# Antibody contacts with a PPPDE domain-containing protein

The target was a PPPDE domain-containing protein from Chlamydomonadales.

Target sequence: MADGEKVILYVYDLTNGLARSLSPMLLGQQIDAIYHTGVVVGGIEYFFGGGVQRCIAGQTPFGPPLRTVELGVTHLPKDVREELLADLSSRFTPQDYNLTSKNCNHFSSAWTELLTGNPIPVSGQGGEDDGTEHKLLQ

Starting antibody Fv, numbered sequentially along each chain: VH: QVQLVQSGAEVKKPGASVKVSCKASGYTFTDYLINWVRQAPGQGLEWMGDIILLLGIPQYDKKFQGRVTMTRDTSISTAYMELSRLRSDDTAVYYCARTDLYGFFYQSFDVWGQGTTVTVSS VL: DIQMTQSPSFLSASVGDRVTITCRASQGIMNFLAWYQQKPEKAPKRLIYAASYLDSGVPSRFSGSGSGTEFTLTISSLQPEDFATYYCQQGYSRLKTFGQGTKLEIK

Co-folded model of the target and the binder:
């Protein structure tokens, strides 16, 4: 590998498909999921929950991912990534969590931007753009 | 100001059903989950299930599957737990509890109702 | 199901003692662990969330530590009002579970 590591977004639906199937009836509008995201680099999944967490990719408590999204490649060495992560983590403590302004997807976007130069996709749920789902996870 | 207020004590015979209410105030009801936890006399805490208040979608511990129904009425910010086919070992205090700001990830209970005593006796 | 085992089940201590209660998970749960205090005839009160973060208004003599499978609650200088039962609870699984409880008696 020419010093690059793939950066991959794991996208989870915390409702296991029920938001998509039931929200038109229950709410009068389409909500496709309650999204959670994790960022995978070097086989390790990083996500914001109770502070910044790390585990072996796919070994989170959220079941299998709904989908994965390739975000690009990072050329940052592991020791530089660890320094940047430590700094970012100081701004994503358990006390910083906010459902609309500082949630898991905000961390994933910030971490991806440090790693690749770009944030995660706007919708976060696999590339679909529906302004209504931003209210639940962004 | 954040508050969960439960309905009053109930005395029931075996085979009956009980429905406990939990009225929320001081926050945006549908941004959270409500959990139901019971405690038999002299015993520990037992999680029964939760409900995603936005969608009305419950999840139950398998011990209560088929006997418990968790619902809510968003217009009055109230959650409900109904337990059917009551037995004497269902005698307990039943609590509702809100999942905190980390609801979908950490699921700990920052606000609790005062408890509702349900007594099942023949 | 993730089993949570507390130790000890009963503890007697004197005012001013340092008290430690442990909680062990049957699998790794990261820091998704909370501690509750319950006094007789009262609802539980959360003391600690995310393994080590104190709730607002909780005295600084309480502290939590641990991650993965082993967690501790420490009371650095026991006070008379700390007589209660203490529970740990994992929030890693959507199927939440509590430890069996630790009854703390003050002598």
């Amino acid at each position: 590998m020419a010093d690059g590591e793939k950066v991959i977004l794991y996208v989870y639906d915390l409702t296991n498909g029920l938001a998509r199937s039931l929200s038109p009836m229950l709410l009068g509008q389409q909500i496709d999921a309650i999204y959670h995201t994790g960022v995978v680099v070097g086989g390790i999944e990083y996500f914001f929950g109770g502070g910044v967490q790390r585990c072996i990719a796919g070994q989170t408590p959220f079941g299998p991912p709904l989908r994965t999204v390739e975000l690009g490649v990072t050329h940052l060495p592991k020791d530089v990534r660890e320094e940047l992560l430590a700094d970012l983590s100081s701004r994503f403590t358990p006390q910083d969590y906010n459902l609309t302004s500082k949630n898991c997807n905000h961390f994933s976007s910030a971490w991806t931007e440090l790693l690749t130069g770009n944030p995660i996709p706007v919708s976060g749920q696999g590339g679909e753009d529906d302004g209504t789902e931003h209210k639940l996870l962004q | 100001q954040v508050q969960l207020v439960q309905s009053g004590a109930e005395v029931k015979k075996p085979g009956a059903s009980v429905k406990v209410s939990c009225k929320a105030s001081g926050y945006t009801f549908t941004d959270y989950l409500i959990n139901w936890v019971r405690q038999a006399p002299g015993q520990g805490l037992e999680w029964m299930g939760d409900i995603i208040l936005l969608l009305g979608i419950p999840q139950y511990d398998k011990k209560f599957q088929g006997r418990v129904t968790m619902t809510r009425d968003t217009s009055i910010s109230t959650a409900y737990m109904e337990l059917s086919r009551l037995r004497s070992d269902d005698t307990a205090v039943y609590y509702c509890a809100r999942t905190d700001l980390y609801g979908f990830f950490y699921q700990s209970f920052d606000v609790w109702g005062q408890g509702t005593t349900v007594t099942v006796s023949s | 199901d993730i089993q949570m085992t507390q130790s000890p089940s009963f503890l007697s201590a004197s005012v001013g003692d340092r008290v430690t209660i442990t909680c062990r998970a049957s699998q790794g749960i990261m820091n998704f662990l909370a501690w509750y205090q319950q006094k007789p005839e009262k609802a539980p009160k959360r003391l600690i969330y995310a393994a080590s973060y104190l709730d607002s208004g909780v005295p600084s003599r309480f502290s939590g530590s641990g991650s993965g499978t082993e967690f501790t609650l420490t009371i650095s200088s026991l006070q008379p009002e700390d007589f209660a039962t203490y529970y740990c609870q994992q929030g890693y699984s959507r199927l939440k579970t509590f430890g069996q409880g630790t009854k703390l008696e003050i002598k």

All structures and binding effects described here were predicted by computation, and none was measured.

## The heavy-chain loops and their light-chain partners

Step 1 made VH L55→V + VL Y53→M, and predicted binding was weaker. In CDR-H2, the shorter valine met target I34 instead of A19. In CDR-L2, methionine did not keep the tyrosine's contacts with target P94 and Q95. The antibody also shifted, and VH F105 left target L14. Aromatic rings often stack well against proline, so losing the tyrosine may have contributed.

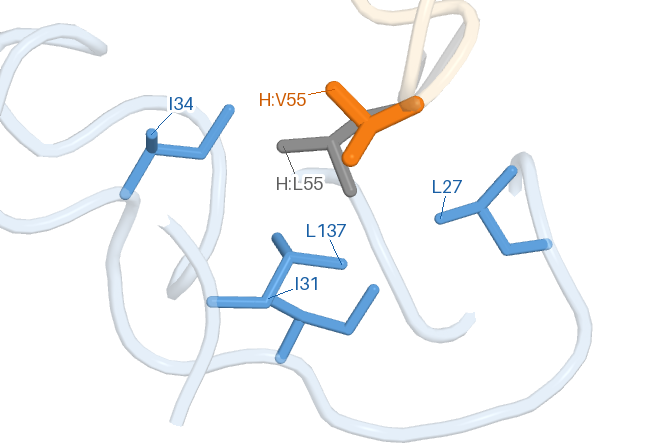
VH L55→V near target L27, I31 and I34, with the old binder laid onto the new pose, the old side chain gray, the new one orange and target residues blue. These views use one predicted model apiece and draw its polar contacts as dashes; the description keeps to bonds found in a majority of the models.

With VH F104→G + VH F105→Q in step 2, predicted affinity fell. Both CDR-H3 phenylalanines had rested against target L14, and VH F104 also against target I34. In a shifted pose, glycine only grazed target G49 and G50, and glutamine target P94. VL N31 also lost its hydrogen bond to the target G50 backbone. Hydrophobic contact had apparently been given up for little return.

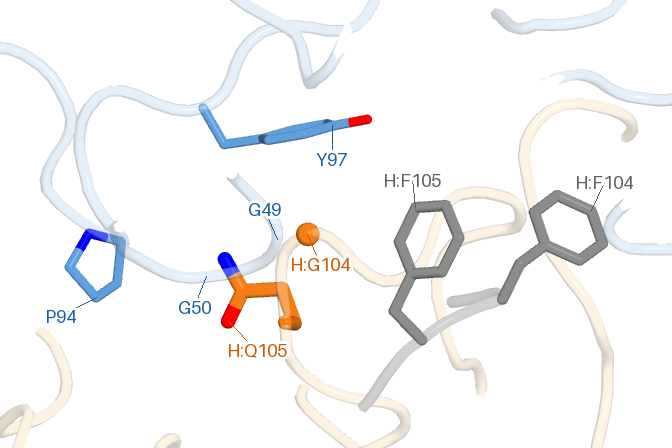
VH F104→G + VH F105→Q near target G49, G50, P94 and Y97, with the old binder overlaid on the new pose.

Step 3 tried VH F105→A + VL F32→V, and computed binding went down. The pose moved, placing the alanine against target G49 and G50 rather than L14. In CDR-L1, valine lost the ring's contact with target Q53, while VH Y102 left target P94. New heavy-chain contacts with target T15 and I34 evidently did not compensate.

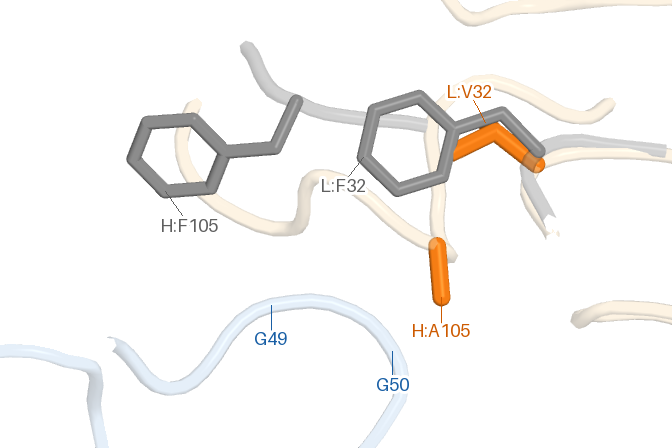
VH F105→A + VL F32→V near target G49 and G50, with the old binder overlaid on the new pose.

Step 4 combined VH F104→G + VH F105→E + VH Y106→G, and predicted affinity rose. The phenylalanine contacts disappeared, as did the tyrosine's hydrogen bonds to the backbone of target G49 and G50. VH E105 and G106 only skimmed the target. In the shifted pose, however, VH G104 bonded backbone to backbone with target G50, VH D100 hydrogen-bonded to target Y97, and VH L101 reached target I34.

Unlike step 2, this step also removed the bulk at VH 106, which may have let the loop lie closer to the target's glycines. All three replacements entered the parent sequence, the best design so far.

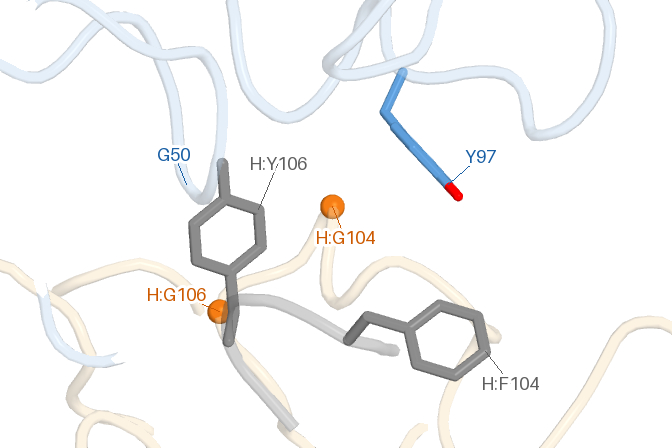
VH F104→G + VH Y106→G near target G50 and Y97, with the old binder overlaid on the new pose.

In step 5, VH G56→Y + VH G106→Q + VL R94→T was predicted to be damaging. The tyrosine gave CDR-H2 a new contact with target L26, and glutamine hydrogen-bonded to the target G49 backbone. In CDR-L3, threonine dropped arginine's faint contacts around target L14 and N16. Meanwhile, VH D100 and Y102 both let go of target Y97, a loss that may have outweighed the local gains.

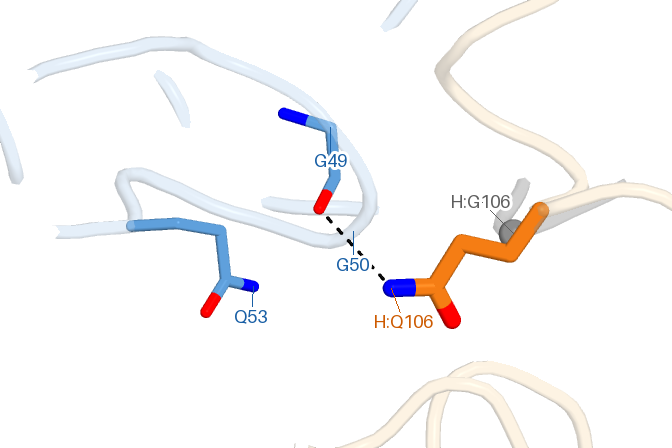
VH G106→Q beside target G49, G50 and Q53.

## The rim and the positions behind it

Step 6, VH L53→T + VL D55→Q, was predicted to be tolerated, with binding about the same. Neither position, in CDR-H2 and CDR-L2 respectively, held a steady target contact before or after. The parent sequence stayed as it was.

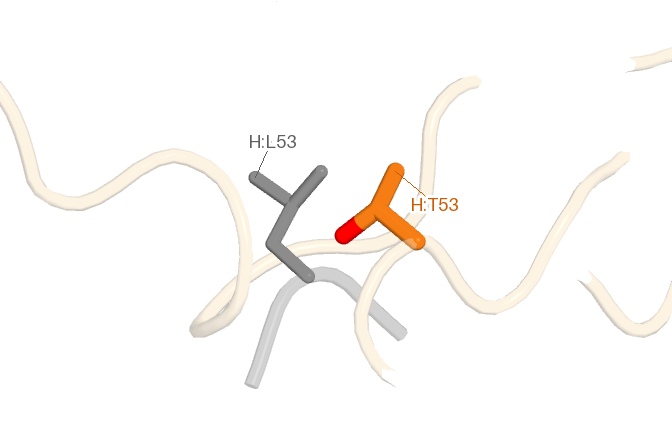
VH L53→T, with no target residue near enough to draw.

After VH D31→N + VL R94→F in step 7, predicted binding was weaker. Asparagine in CDR-H1 kept aspartate's contact with target L99. Phenylalanine settled against target L14, N16 and F62, which arginine had only brushed. The added packing did not explain the decline, though the backbone and polar groups around target D13 and N16 may suit arginine better.

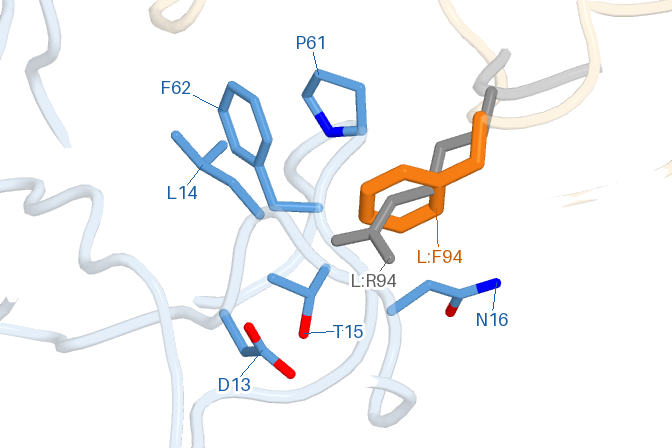
VL R94→F among target D13, L14, N16 and F62.

Step 8 introduced VH Q107→N + VL K96→R, and computed binding went up. Neither position, in CDR-H3 and CDR-L3, contacted the target steadily in either form. Elsewhere, VH G103 gained a backbone hydrogen bond with target G50 and VH L101 reached target L99, while VH D100 lost its hydrogen bond to target Y97. These conservative replacements may have adjusted the loops indirectly, and both were carried forward.

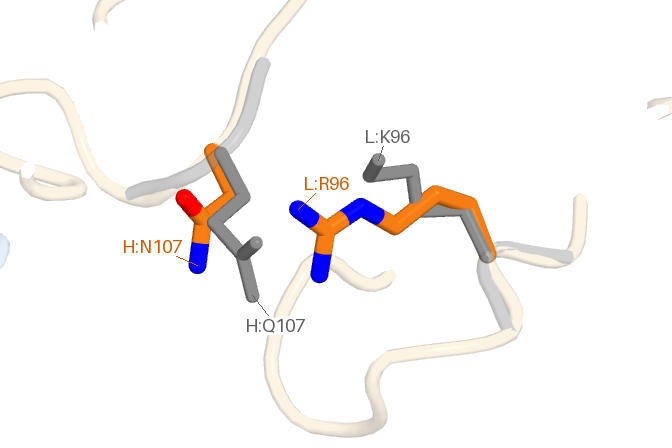
VH Q107→N + VL K96→R, with no target residue near enough to draw.

## CDR-H3 and the surrounding loops

With VH L101→P + VH G104→E in step 9, predicted affinity fell sharply. Leucine had lain against target I34 and L99, and glycine had bonded to target G50. The variant could not be placed reliably, so its contacts were unknown. Proline may have distorted the loop, or glutamate may have crowded the close approach of the backbones.

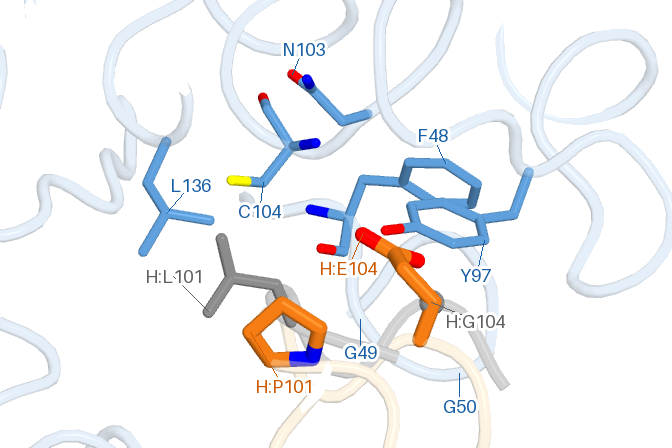
VH L101→P + VH G104→E with target G49, G50, Y97 and N103.

Step 10 made VH L33→N + VL D55→Q, and predicted binding was stronger. Neither site held a steady target contact before or after, although VL R94 now leaned against target N16. The glutamine had been part of the neutral step 6, which hinted at a role for the CDR-H1 asparagine without isolating it. The contacts offered little explanation. Both replacements joined the parent sequence.

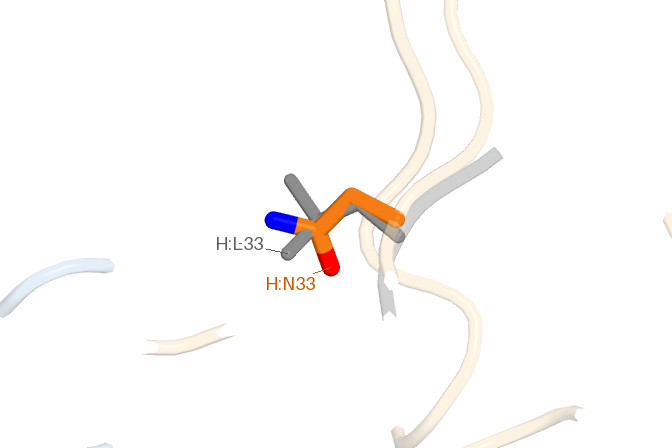
VH L33→N, with no target residue near enough to draw.

In step 11, VH G106→Y + VL M30→F was predicted to be severely damaging. Glycine had sat lightly by target G50, and the CDR-L1 methionine had fitted against target F47, Q53 and C55. No dependable pose emerged. The restored tyrosine may no longer have fitted the altered loop, or a rigid ring may have been a poor substitute for flexible methionine.

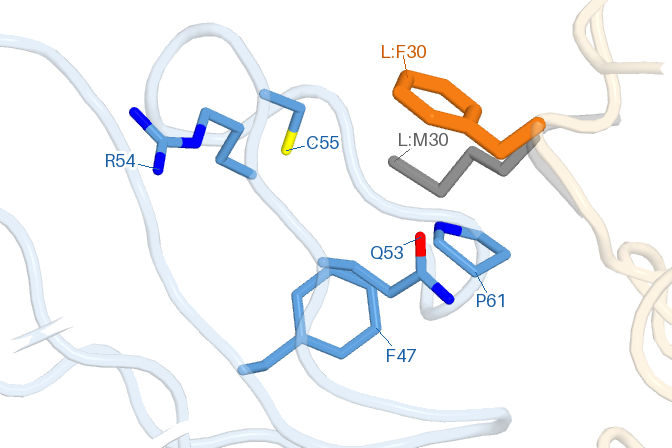
VL M30→F near target F47, Q53 and C55, with the variant laid onto the earlier design's pose.

Step 12 paired VH L55→N + VH G104→I, and computed binding went down steeply. In the parent sequence, the leucine covered a hydrophobic patch of target L27, I31 and I34, where polar asparagine would be a poor match. Branched isoleucine could also have obstructed the backbone bond that glycine made to target G50. Both explanations remained inferences, because the variant's placement was uncertain.

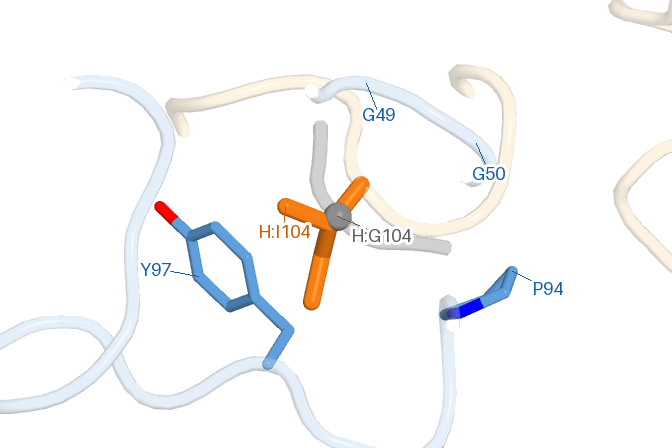
VH G104→I with target G49, G50, P94 and Y97.

For VH D100→W + VL F32→H in step 13, predicted binding was much weaker. Aspartate had rested against target Y97, and phenylalanine against target G49 and Q53. Again there was no trustworthy pose. Tryptophan's bulk and histidine's smaller, more polar ring were both plausible causes.

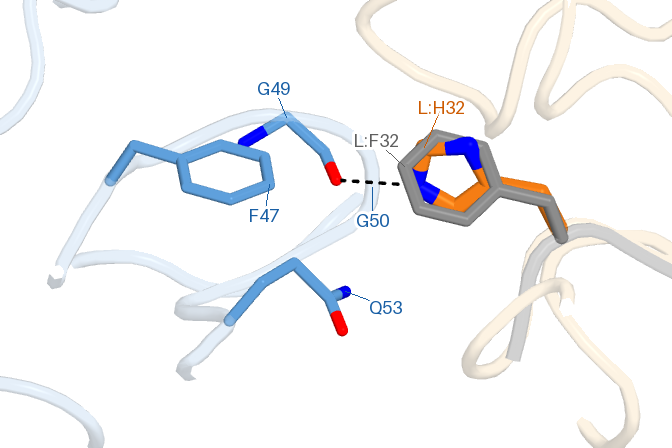
VL F32→H with target F47, G49, G50 and Q53.

## The target surface around Y97, L99 and P94

Step 14 brought VH Y102→R + VL F32→G + VL Y92→I, and predicted affinity fell far. VH Y102 had nestled among target L14, I34, Y97, L99, N103 and C104. Arginine kept much of this and bonded to the target Y35 backbone, but lost target Y97 and C104. Glycine gave up target G49 and Q53, whereas isoleucine preserved the contact with target P61. The bond between VH G103 and target G50 also vanished. A charged side chain probably suited this largely hydrophobic pocket poorly, though its effect was not isolated.

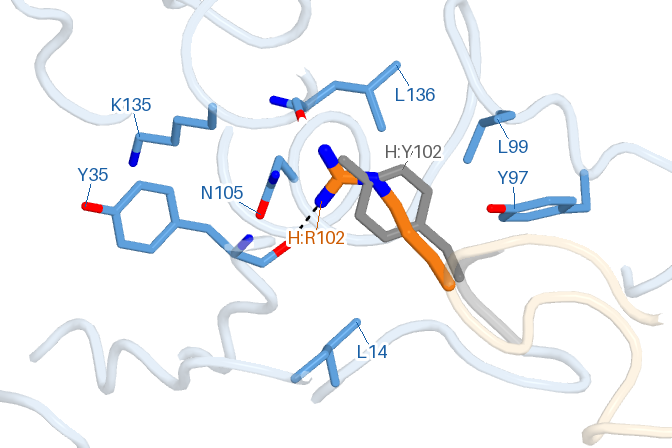
VH Y102→R among target L14, Y35, Y97 and L99.

Step 15, VH D100→L + VH Y102→K + VL A50→L, was predicted to be highly damaging. The leucines retained their predecessors' partners, target Y97 for VH 100 and target G50 and P94 for VL 50. Lysine bonded to the target Y35 backbone but kept only target L14 and L99 of the tyrosine's neighbors. VH G103 and VL N31 both lost their bonds to target G50. As in step 14, a new hydrogen bond did not appear to repay these losses.

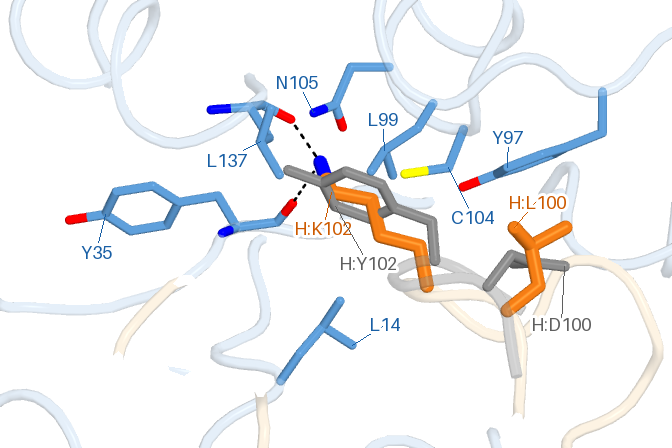
VH D100→L + VH Y102→K among target L14, Y35, Y97 and L99.

After VH D31→R + VL Y53→W in step 16, computed binding went down greatly. Arginine still met target L99, and tryptophan added target T93 to the existing P94 and Q95 contacts. Elsewhere, VL M30 left target C55 and VL R94 left target N16. These modest changes did not account for so large a fall, though charge reversal or added bulk may have mattered.

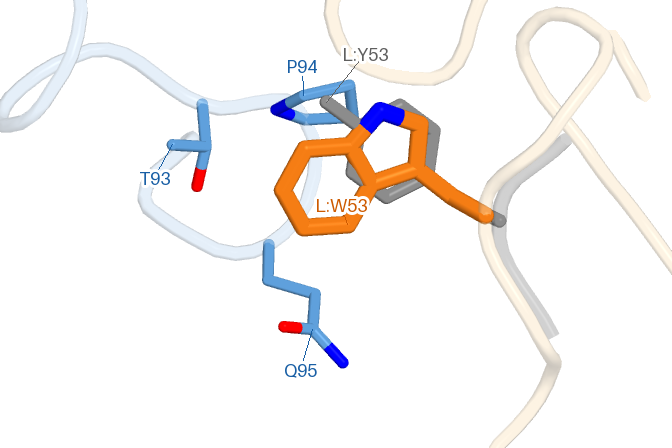
VL Y53→W beside target T93, P94 and Q95.

## The interface as a whole

The best design came from step 10, and its predicted binding was far stronger than that of the starting antibody. It carried VH L33→N + VH F104→G + VH F105→E + VH Y106→G + VH Q107→N + VL D55→Q + VL K96→R, and its interface was modelled with confidence.

Final sequence: VH: QVQLVQSGAEVKKPGASVKVSCKASGYTFTDYNINWVRQAPGQGLEWMGDIILLLGIPQYDKKFQGRVTMTRDTSISTAYMELSRLRSDDTAVYYCARTDLYGGEGNSFDVWGQGTTVTVSS VL: DIQMTQSPSFLSASVGDRVTITCRASQGIMNFLAWYQQKPEKAPKRLIYAASYLQSGVPSRFSGSGSGTEFTLTISSLQPEDFATYYCQQGYSRLRTFGQGTKLEIK

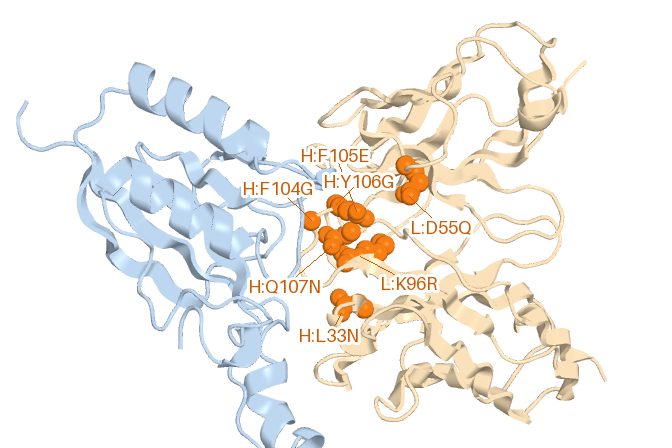
The final complex, with the target pale blue, the binder pale orange and side chains that differ from the start as orange spheres.

The predictions favored a glycine-rich CDR-H3, with VH G103 and G104 bonding to the target G50 backbone and VH G106 leaving room. Beside it, they favored hydrophobic VH L101 and aromatic VH Y102 around target I34 and L99, with aliphatic VH I52, L55 and I57 covering the adjoining surface. On the light chain, the preferred arrangement placed flexible VL M30, hydrogen-bonding VL N31 and aromatic VL F32 around target Q53. VL Y49 and Y53 met target P94, VL Y92 met target P61, and VL R94 bonded to the target L14 backbone.

Because every step combined replacements, lessons about single positions remained tentative. The predictions disfavored combinations that returned bulk to VH 104 or 106, put a positive charge at VH 102, enlarged VH D100, or replaced VH L55, VL F32 or VL Y53. They favored a close backbone fit at target G50, with the surrounding hydrophobic packing intact, over extra side-chain contacts.